# Mutating a nanobody against a bacterial zinc finger CHC2-type domain-containing protein

Target sequence: MRKYSGGGYPVEKFNRSNLQSPATYFKEQGLKLTGGGKWKTALCPFHDDHNPSLRVRLDTGGFKCMACGVRGGDVLAFHMQRYDLGFIAAAKQLGAWRVT

Starting nanobody, numbered sequentially rather than by an antibody scheme: EVQLVESGGGLVQAGGSLRLFCAASGFTIRGYDMAWLRQAPGKRREWVAYIDDDGWIDYADSVRDRFTISRDNAKNTVSLQMNSLKPEDTAIYFCAADEVYSPGYYTPGNEGWHWGQGTQVTVSS

Predicted starting complex, target first:
């Protein structure tokens, strides 16, 4: 397991409260979420998925794919992995990086 | 050393039952999500049953209502009760452990699972 904001990052520039809610974010990513429990289910965008194998939780944005193994603890981690971005680049795209 | 050791596999007739056990050593399963997967000859490994660190449970549709996963954090074990077994359930069954992901953490690609060696389940017609 890796921490995306470890070590030498100026963490004071990262503002987590500016991240979209997980529900809004995953909807904008085109995920069609089903299920009523802690984990919602969708087709995984990280591999060619024909049976819904992605699990997401809307309280944290945590996700895991039961088939391909991709995992993370929030929507920023999802964004980094889906678009092959580093932490700062992903945070900027999601409006969570302070420009000053 | 981190280890997961499966046991309880064997030969059983269709309609029968088996109970698989997974013993963890070198770490505590408290704070881990636990799963059973299986692999039939010539096929990809597929997910079967999942129990998270809070006790939330899910099953693959092919085994729903026939299999029951449970965990015992005090004994550091996970089990899979398999009822109404079918020849299609014939596979090597693997216990797997995954760390709980807090905000700020991730695992890229296909990494991050701890796996056991597997136990063979064979269901004869």
């Amino acid at each position: 397991m890796r921490k995306y904001s470890g070590g030498g990052y100026p963490v004071e520039k990262f503002n987590r409260s500016n991240l979209q809610s997980p529900a809004t974010y995953f909807k904008e990513q085109g995920l069609k979420l089903t299920g009523g429990g802690k984990w919602k289910t969708a087709l995984c965008p990280f591999h060619d998925d024909h049976n819904p194998s992605l699990r997401v939780r809307l309280d944290t944005g945590g996700f895991k794919c039961m088939a391909c193994g991709v995992r993370g603890g929030d929507v920023l981690a999802f964004h980094m992995q889906r678009y092959d971005l580093g932490f700062i680049a992903a945070a900027k795209q999601l409006g969570a990086w302070r420009v000053t | 050393e981190v280890q997961l050791v499966e046991s309880g596999g064997g030969l059983v007739q269709a309609g029968g039952s088996l109970r698989l056990f997974c013993a963890a050593s070198g770490f505590t399963i408290r704070g881990y999500d636990m799963a059973w997967l299986r692999q039939a000859p010539g096929k990809r490994r597929e997910w079967v049953a999942y129990i998270d660190d809070d006790g939330w449970i899910d099953y693959a549709d092919s085994v729903r209502d026939r299999f029951t996963i449970s965990r015992d954090n005090a004994k550091n074990t996970v089990s899979l009760q398999m009822n109404s077994l079918k020849p299609e359930d014939t596979a090597i069954y693997f216990c797997a452990a995954d760390e709980v992901y807090s905000p700020g953490y991730y695992t890229p690609g296909n990494e991050g699972w701890h796996w056991g060696q597997g136990t063979q389940v064979t269901v004869s017609s």

All structures and binding effects here are computed estimates, which only experiments could confirm.

## 1. Aspartate 98 to glutamate

Binder Asp98, in CDR3, lies against target Arg71 and forms a salt bridge with it. What does one extra methylene do?

The mutation is expected to reduce affinity, so the parent, meaning the best design so far, stays unchanged. The mutant cannot be placed reliably on the target. Since the charge is conserved, side-chain length probably matters.

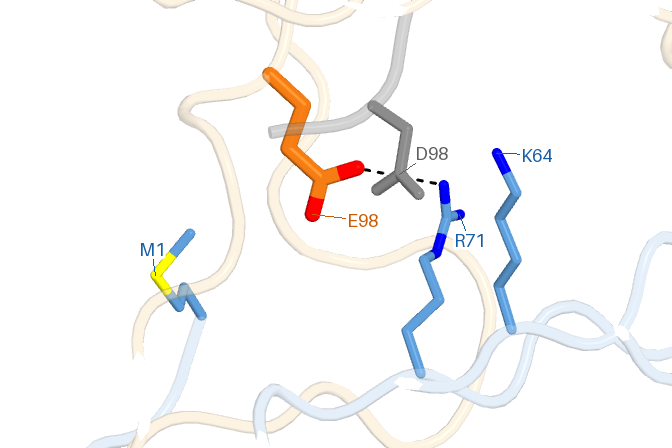
Aspartate 98 to glutamate, with the old side chain gray, the new one orange, and target Met1, Lys64 and Arg71 blue. These views use one predicted model apiece and draw its polar contacts as dashes; the text goes by what most predictions agree on, which may be fewer bonds.

## 2. Tyrosine 101 to tryptophan

Tyr101 in CDR3 rests on target Met1, Arg71 and Gly72. How does a larger ring fare?

The calculation strongly disfavors it, and the parent keeps tyrosine. No dependable bound structure emerges, though the indole may be too bulky for this space.

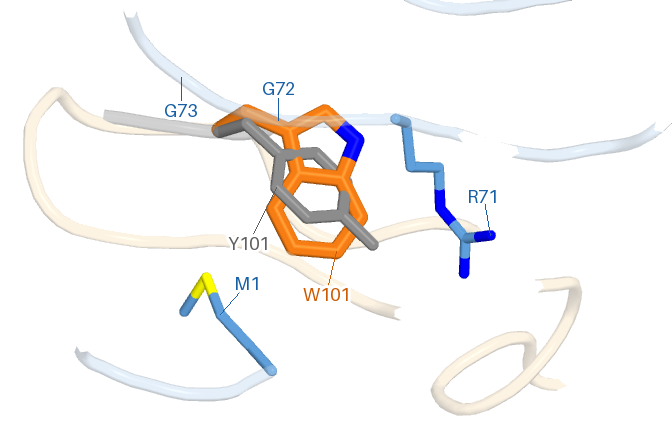
Tyrosine 101 to tryptophan, beside target Met1, Arg71, Gly72 and Gly73.

## 3. Asparagine 110 to tryptophan

Asn110 in CDR3 only grazes target Cys68. What happens with a large aromatic side chain here?

This mutation is expected to enhance affinity, and the mutant becomes the parent. Trp110 covers target Met66, Cys68 and Gly69, hydrogen-bonds to the Ala67 backbone, and pairs its own backbone with that of Cys68. Among other shifts, binder Asp33 gains a salt bridge to target Arg71. The indole probably suits the loop around Cys68 by combining a broad nonpolar face with a hydrogen-bond donor.

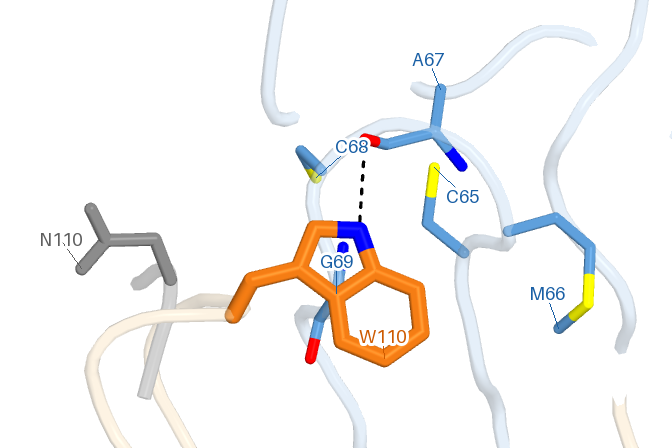
Asparagine 110 to tryptophan, with the target stretch from Cys65 to Gly69.

## 4. Glutamate 99 to phenylalanine

Glu99 in CDR3 touches target Met1, and its backbone hydrogen-bonds to Arg71. What follows from trading its charge for a hydrophobic ring?

A large drop in affinity is predicted, so glutamate stays. Phe99 makes the same contacts, which leaves the result unexplained. Losing a negative charge near a basic target surface is one possible cause.

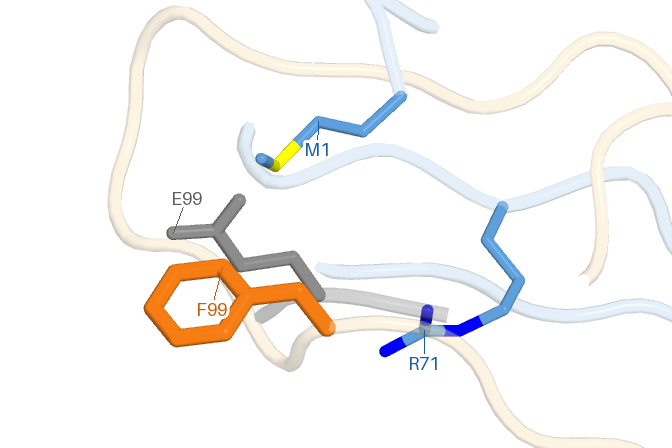
Glutamate 99 to phenylalanine, near target Met1 and Arg71.

## 5. Aspartate 58 to tyrosine

In CDR2, Asp58 forms a salt bridge with Arg55 on a target strand. How does tyrosine compare?

The calculation has no clear preference, and the parent is retained. Tyr58 leans on Arg55, while binder Trp56 loses contact with target Lys64. Packing a ring against arginine may roughly repay the lost ion pair.

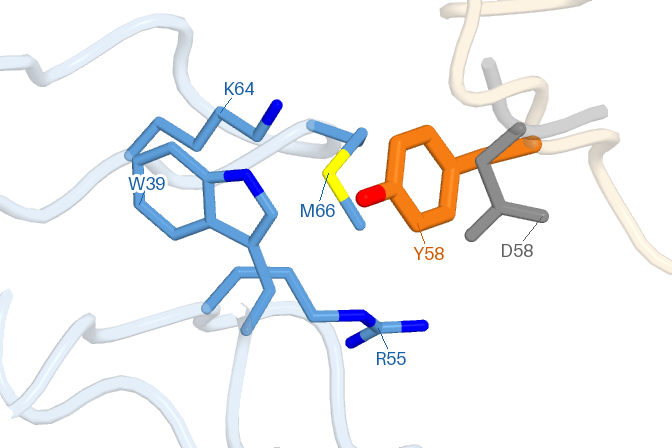
Aspartate 58 to tyrosine, among target Trp39, Arg55, Lys64 and Met66.

## 6. Glycine 109 to proline

Gly109 in CDR3 brushes target Cys68, Gly69 and Val70. What is the effect of stiffening the loop here?

Proline is disfavored by the calculation and is not kept. It fits against target Gly69 and Val70, and binder Glu111 gains a salt bridge to target Arg2, but binder Asp33 and Trp56 lose their contacts with Arg71 and Lys64, respectively. The restricted backbone may alter how the nanobody sits.

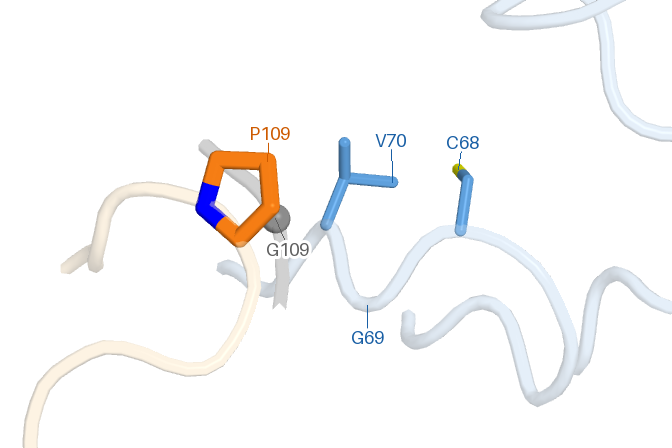
Glycine 109 to proline, beside target Cys68, Gly69 and Val70.

## 7. Tryptophan 110 to arginine

The parent's Trp110 covers target Met66, Cys68 and Gly69 and bonds to the backbone of Ala67 and Cys68. What does a long, positive side chain do instead?

Arginine is expected to reduce affinity, so tryptophan remains. Arg110 only skims Cys68 and Gly69, without those hydrogen bonds. New contacts elsewhere apparently cannot make up for the indole's flat surface.

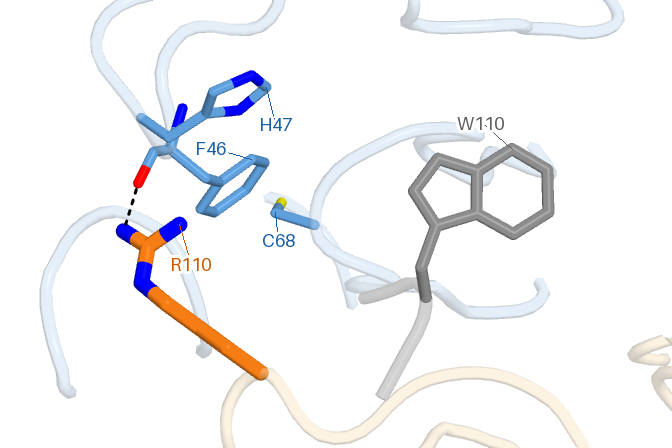
Tryptophan 110 to arginine, with the old binder overlaid on the new pose near target Phe46, His47 and Cys68.

## 8. Tryptophan 110 to valine

Binder Trp110 offers both nonpolar surface and hydrogen bonding to target residues Met66 through Gly69. How does a small, purely hydrophobic side chain compare?

The calculation heavily disfavors this mutant, and it is dropped. Val110 makes only glancing contact with target Cys68, Gly69 and Arg71, suggesting that hydrophobicity without reach is insufficient.

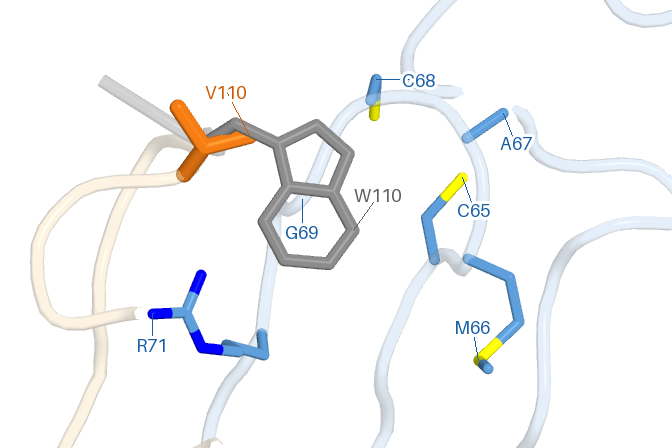
Tryptophan 110 to valine, with target Cys65 through Gly69 and Arg71.

## 9. Tyrosine 106 to asparagine

Tyr106 in CDR3 pairs its backbone with that of target Arg2 and lies against Tyr4 and the helical Gln81. What does a short amide change?

Predicted affinity is probably reduced, though this is uncertain, and tyrosine stays. Asn106 hydrogen-bonds to Gln81 but gives up the packing and backbone pairing, while binder Glu99 and Tyr101 lose contact with target Met1. The ring may help hold the target's N-terminal segment in place.

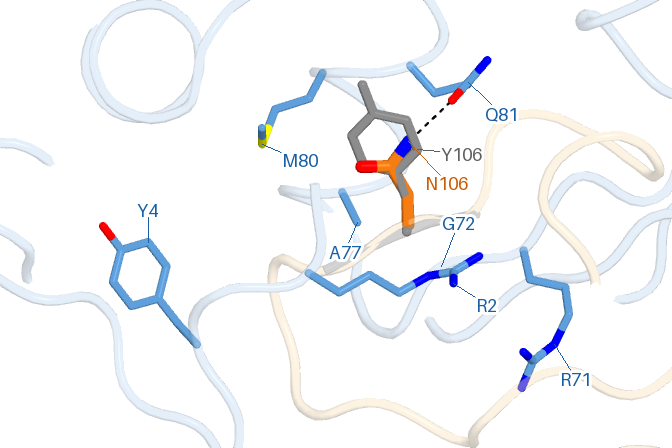
Tyrosine 106 to asparagine, with nearby target residues including Arg2, Tyr4 and Gln81.

## 10. Tryptophan 110 to histidine

Binder Trp110 spans target Met66 to Gly69 and hydrogen-bonds to the Ala67 backbone. Histidine also has an aromatic ring with an NH, so how does it fare?

It is expected to reduce affinity sharply, leaving the parent in place. His110 still meets Cys68 and Gly69, but loses Met66 and the bonds to the target backbone. A single ring seems too short to do the indole's job.

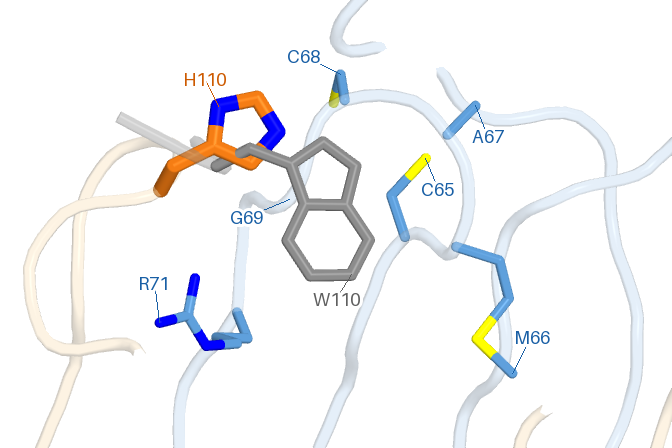
Tryptophan 110 to histidine, alongside target Cys65 through Gly69 and Arg71.

## 11. Threonine 107 to tyrosine

Thr107 in CDR3 shares a backbone hydrogen bond with Arg71 on a target strand. What happens when its side chain grows?

Tyrosine is strongly disfavored by the calculation and is set aside. It keeps the bond and adds packing against target Lys3 and Arg71, but binder Glu99, Tyr101 and Tyr105 all lose target Met1. The ring plausibly displaces the target's N-terminus.

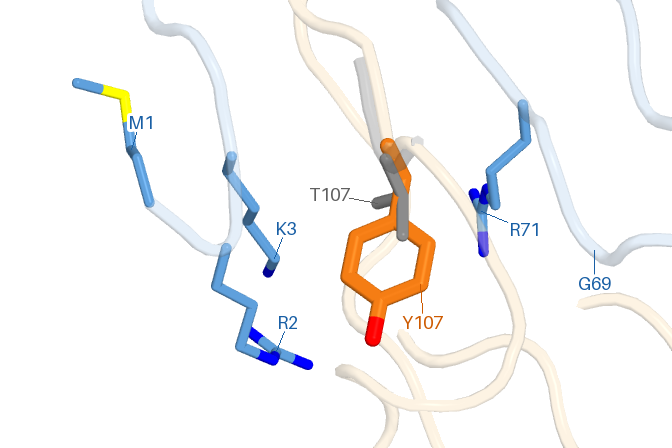
Threonine 107 to tyrosine, among target Met1, Arg2, Lys3, Gly69 and Arg71.

## 12. Proline 103 to aspartate, proline 108 to serine and tryptophan 110 to asparagine

In CDR3, Pro103 touches target Asp74, Pro108 touches Arg2, and Trp110 lies along Met66 to Gly69. What do these mutations do together?

Affinity is expected to fall steeply, and none is carried forward. There is no trustworthy model of the complex. Losing Trp110 is a likely contributor, and Asp103 might repel target Asp74, but this mutant cannot separate the effects.

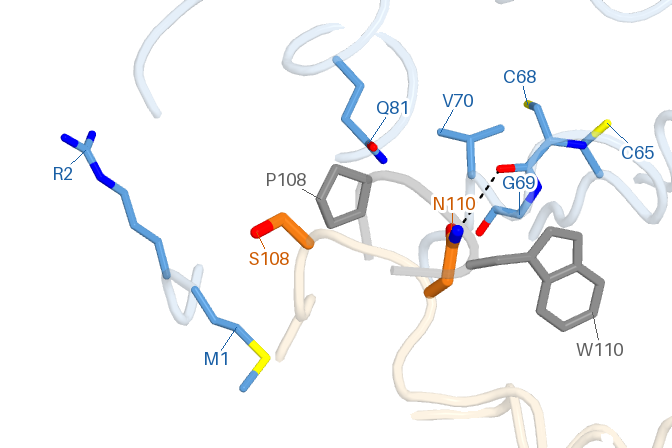
Tryptophan 110 to asparagine and proline 108 to serine, with target residues including Arg2, Cys68 and Gly69.

## 13. Tyrosine 101 to isoleucine, serine 102 to arginine and threonine 107 to serine

Binder Tyr101 rests on target Met1, Arg71 and Gly72, Ser102 has no stable partner, and Thr107 bonds to the Arg71 backbone. How does this CDR3 combination fare?

It is favored by the calculation, and all three mutations enter the parent. Ile101 keeps tyrosine's partners and adds target Gly73, which Arg102 only grazes. Ser107 retains the backbone bond and adds packing and side-chain hydrogen bonding with Arg71. Binder Asp98 gains a salt bridge to target Lys64, while binder Asp33 loses its bridge to Arg71. Smaller residues at 101 and 107 may seat the loop better, but this mutant alone credits no single mutation.

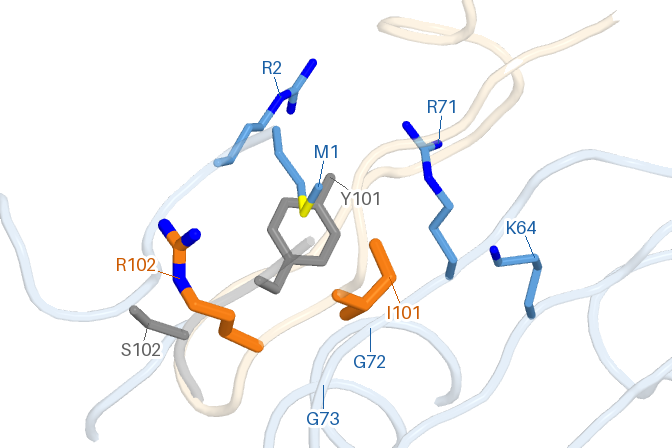
Tyrosine 101 to isoleucine and serine 102 to arginine, with target residues including Met1, Arg71 and Gly73.

## 14. Serine 107 to threonine

The parent's Ser107 sits against target Arg71, bonding through both backbone and side chain. What does restoring threonine's methyl group do?

The reversal is expected to reduce affinity, so serine stays. Thr107 keeps the packing and backbone bond but loses the side-chain bond, and binder Gly109 and Trp113 also lose contact with Arg71. This isolates a benefit from serine, perhaps because a branched side chain crowds the site.

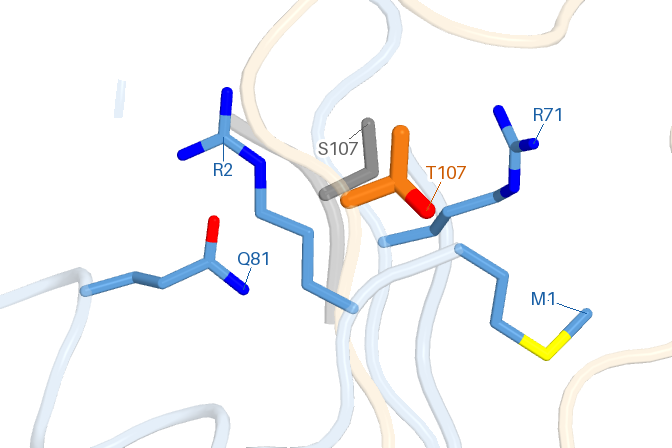
Serine 107 to threonine, near target Met1, Arg2, Arg71 and Gln81.

## 15. Tyrosine 105 to leucine

Tyr105 in CDR3 lies against target Met1 and Lys3 and pairs its backbone with that of Gly73. How does an aliphatic side chain compare?

Predicted affinity is essentially unchanged, and the parent keeps tyrosine. Leu105 preserves all these contacts, so aromaticity appears dispensable here.

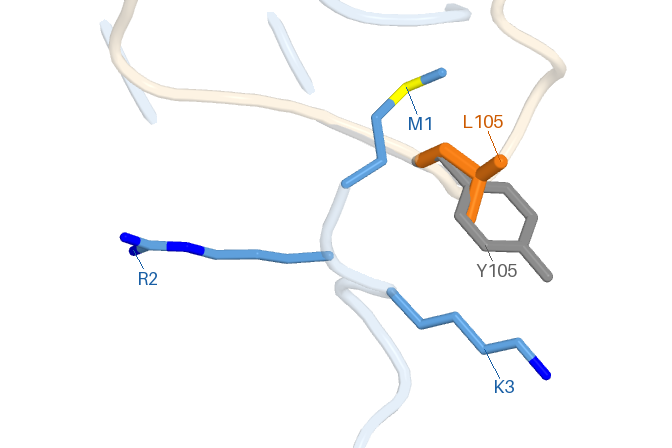
Tyrosine 105 to leucine, beside target Met1, Arg2 and Lys3.

## 16. Valine 100 to alanine

Val100 in CDR3 scarcely reaches target Met1. What comes of trimming it?

The calculation favors alanine, making this mutant the parent. Ala100 is just as peripheral, so its own contacts do not explain the gain. Elsewhere, binder Asp33 switches its salt bridge from target Lys64 to Arg71, binder Asp52 switches from Lys38 to Lys64, and binder Tyr50 gains a hydrogen bond to Arg71. The smaller residue may let the loop settle differently.

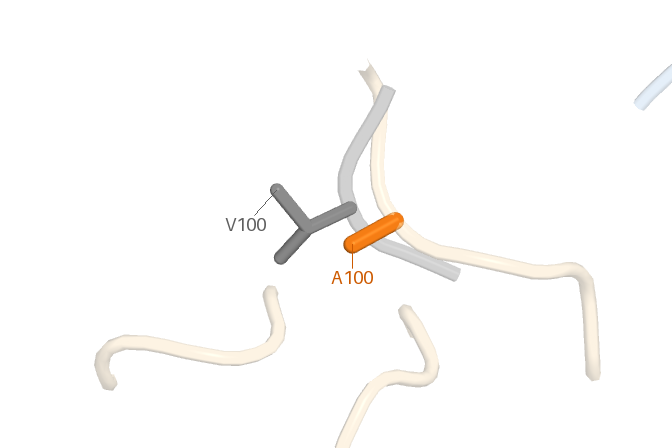
Valine 100 to alanine, with no target residue close enough to draw.

## 17. Serine 107 to valine

In this parent, Ser107 touches target Arg71 and hydrogen-bonds to it only through the backbone. What does a nonpolar, branched residue do?

Valine is expected to reduce affinity and is not adopted. It keeps those contacts and adds target Met1, but binder Asp98 loses its bond to the Met1 backbone, and binder Ile101 trades target Lys64 for Met1. As with threonine and tyrosine, extra bulk seems to disturb neighboring contacts.

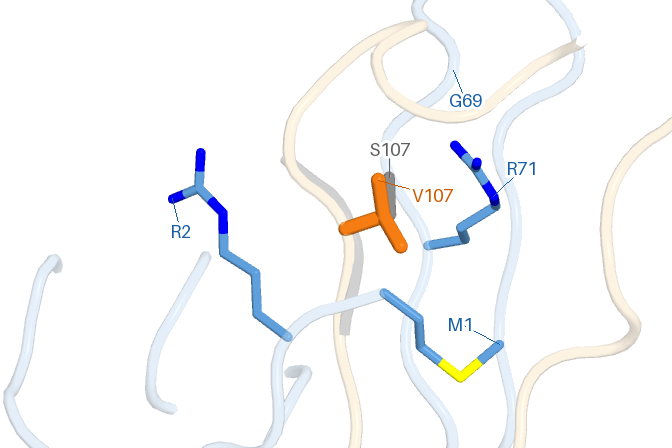
Serine 107 to valine, among target Met1, Arg2, Gly69 and Arg71.

## 18. Proline 108 to serine

Binder Pro108 rests against target Arg2. What happens when serine replaces it with no other change?

The calculation rates the two about equally, and proline stays. Ser108 leaves Arg2 and lightly brushes target Val70 and Gln81. Proline's contact seems to matter little, hinting that the other mutations drove the loss in mutant 12, although that parent differed.

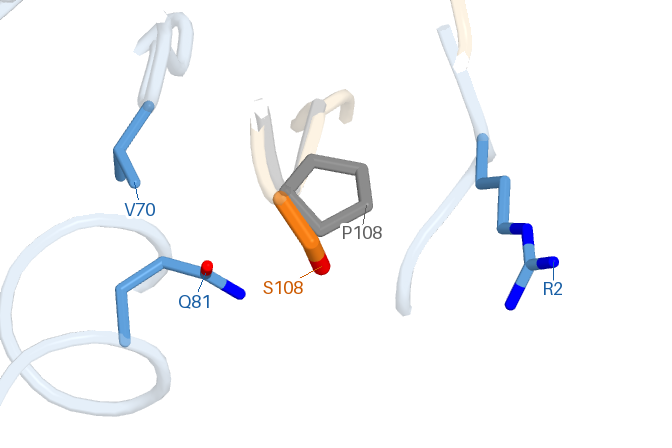
Proline 108 to serine, near target Arg2, Val70 and Gln81.

## What the predictions favor

Mutant 16 is the best design overall and is strongly favored over the start by the calculation. It carries Ala100, Ile101, Arg102, Ser107 and Trp110, and its interface is modelled with confidence.

Final sequence: EVQLVESGGGLVQAGGSLRLFCAASGFTIRGYDMAWLRQAPGKRREWVAYIDDDGWIDYADSVRDRFTISRDNAKNTVSLQMNSLKPEDTAIYFCAADEAIRPGYYSPGWEGWHWGQGTQVTVSS

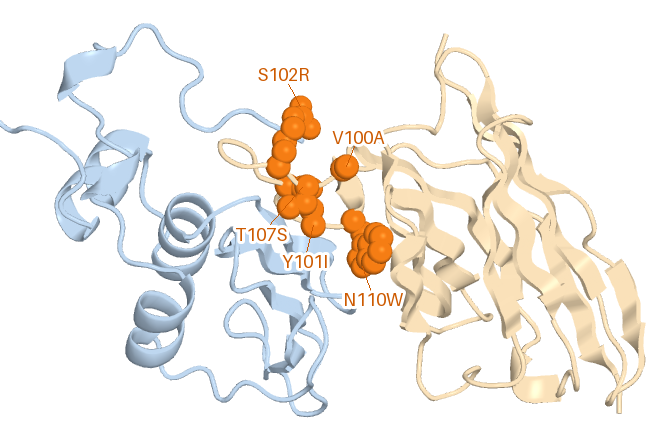
The final complex, with the target pale blue, the binder pale orange, and side chains that differ from the start as orange spheres.

The predictions favor a CDR3 whose residues 104 to 107 pair their backbone with target Tyr4, Gly73, Arg2 and Arg71. Around it, acidic side chains meet a basic surface: binder Asp33 and Asp98 with target Arg71, Asp52 with Lys64, Asp54 with Lys38, and Asp58 with Arg55. Binder Trp47, Tyr50 and Trp56 gather around target Met66.

The clearest side-chain preferences are tryptophan at 110, to cover the target loop and bond to its backbone, and a small, unbranched serine at 107. The calculation also favors alanine at 100, flexible glycine at 109 and probably tyrosine at 106, while isoleucine at 101 and arginine at 102 are supported only in combination. Positions 58, 105 and 108 tolerate tyrosine, leucine and serine, respectively. The predictions argue against lengthening Asp98, replacing Glu99 with a hydrophobic ring, adding bulk at 101 or 107, or giving up Trp110.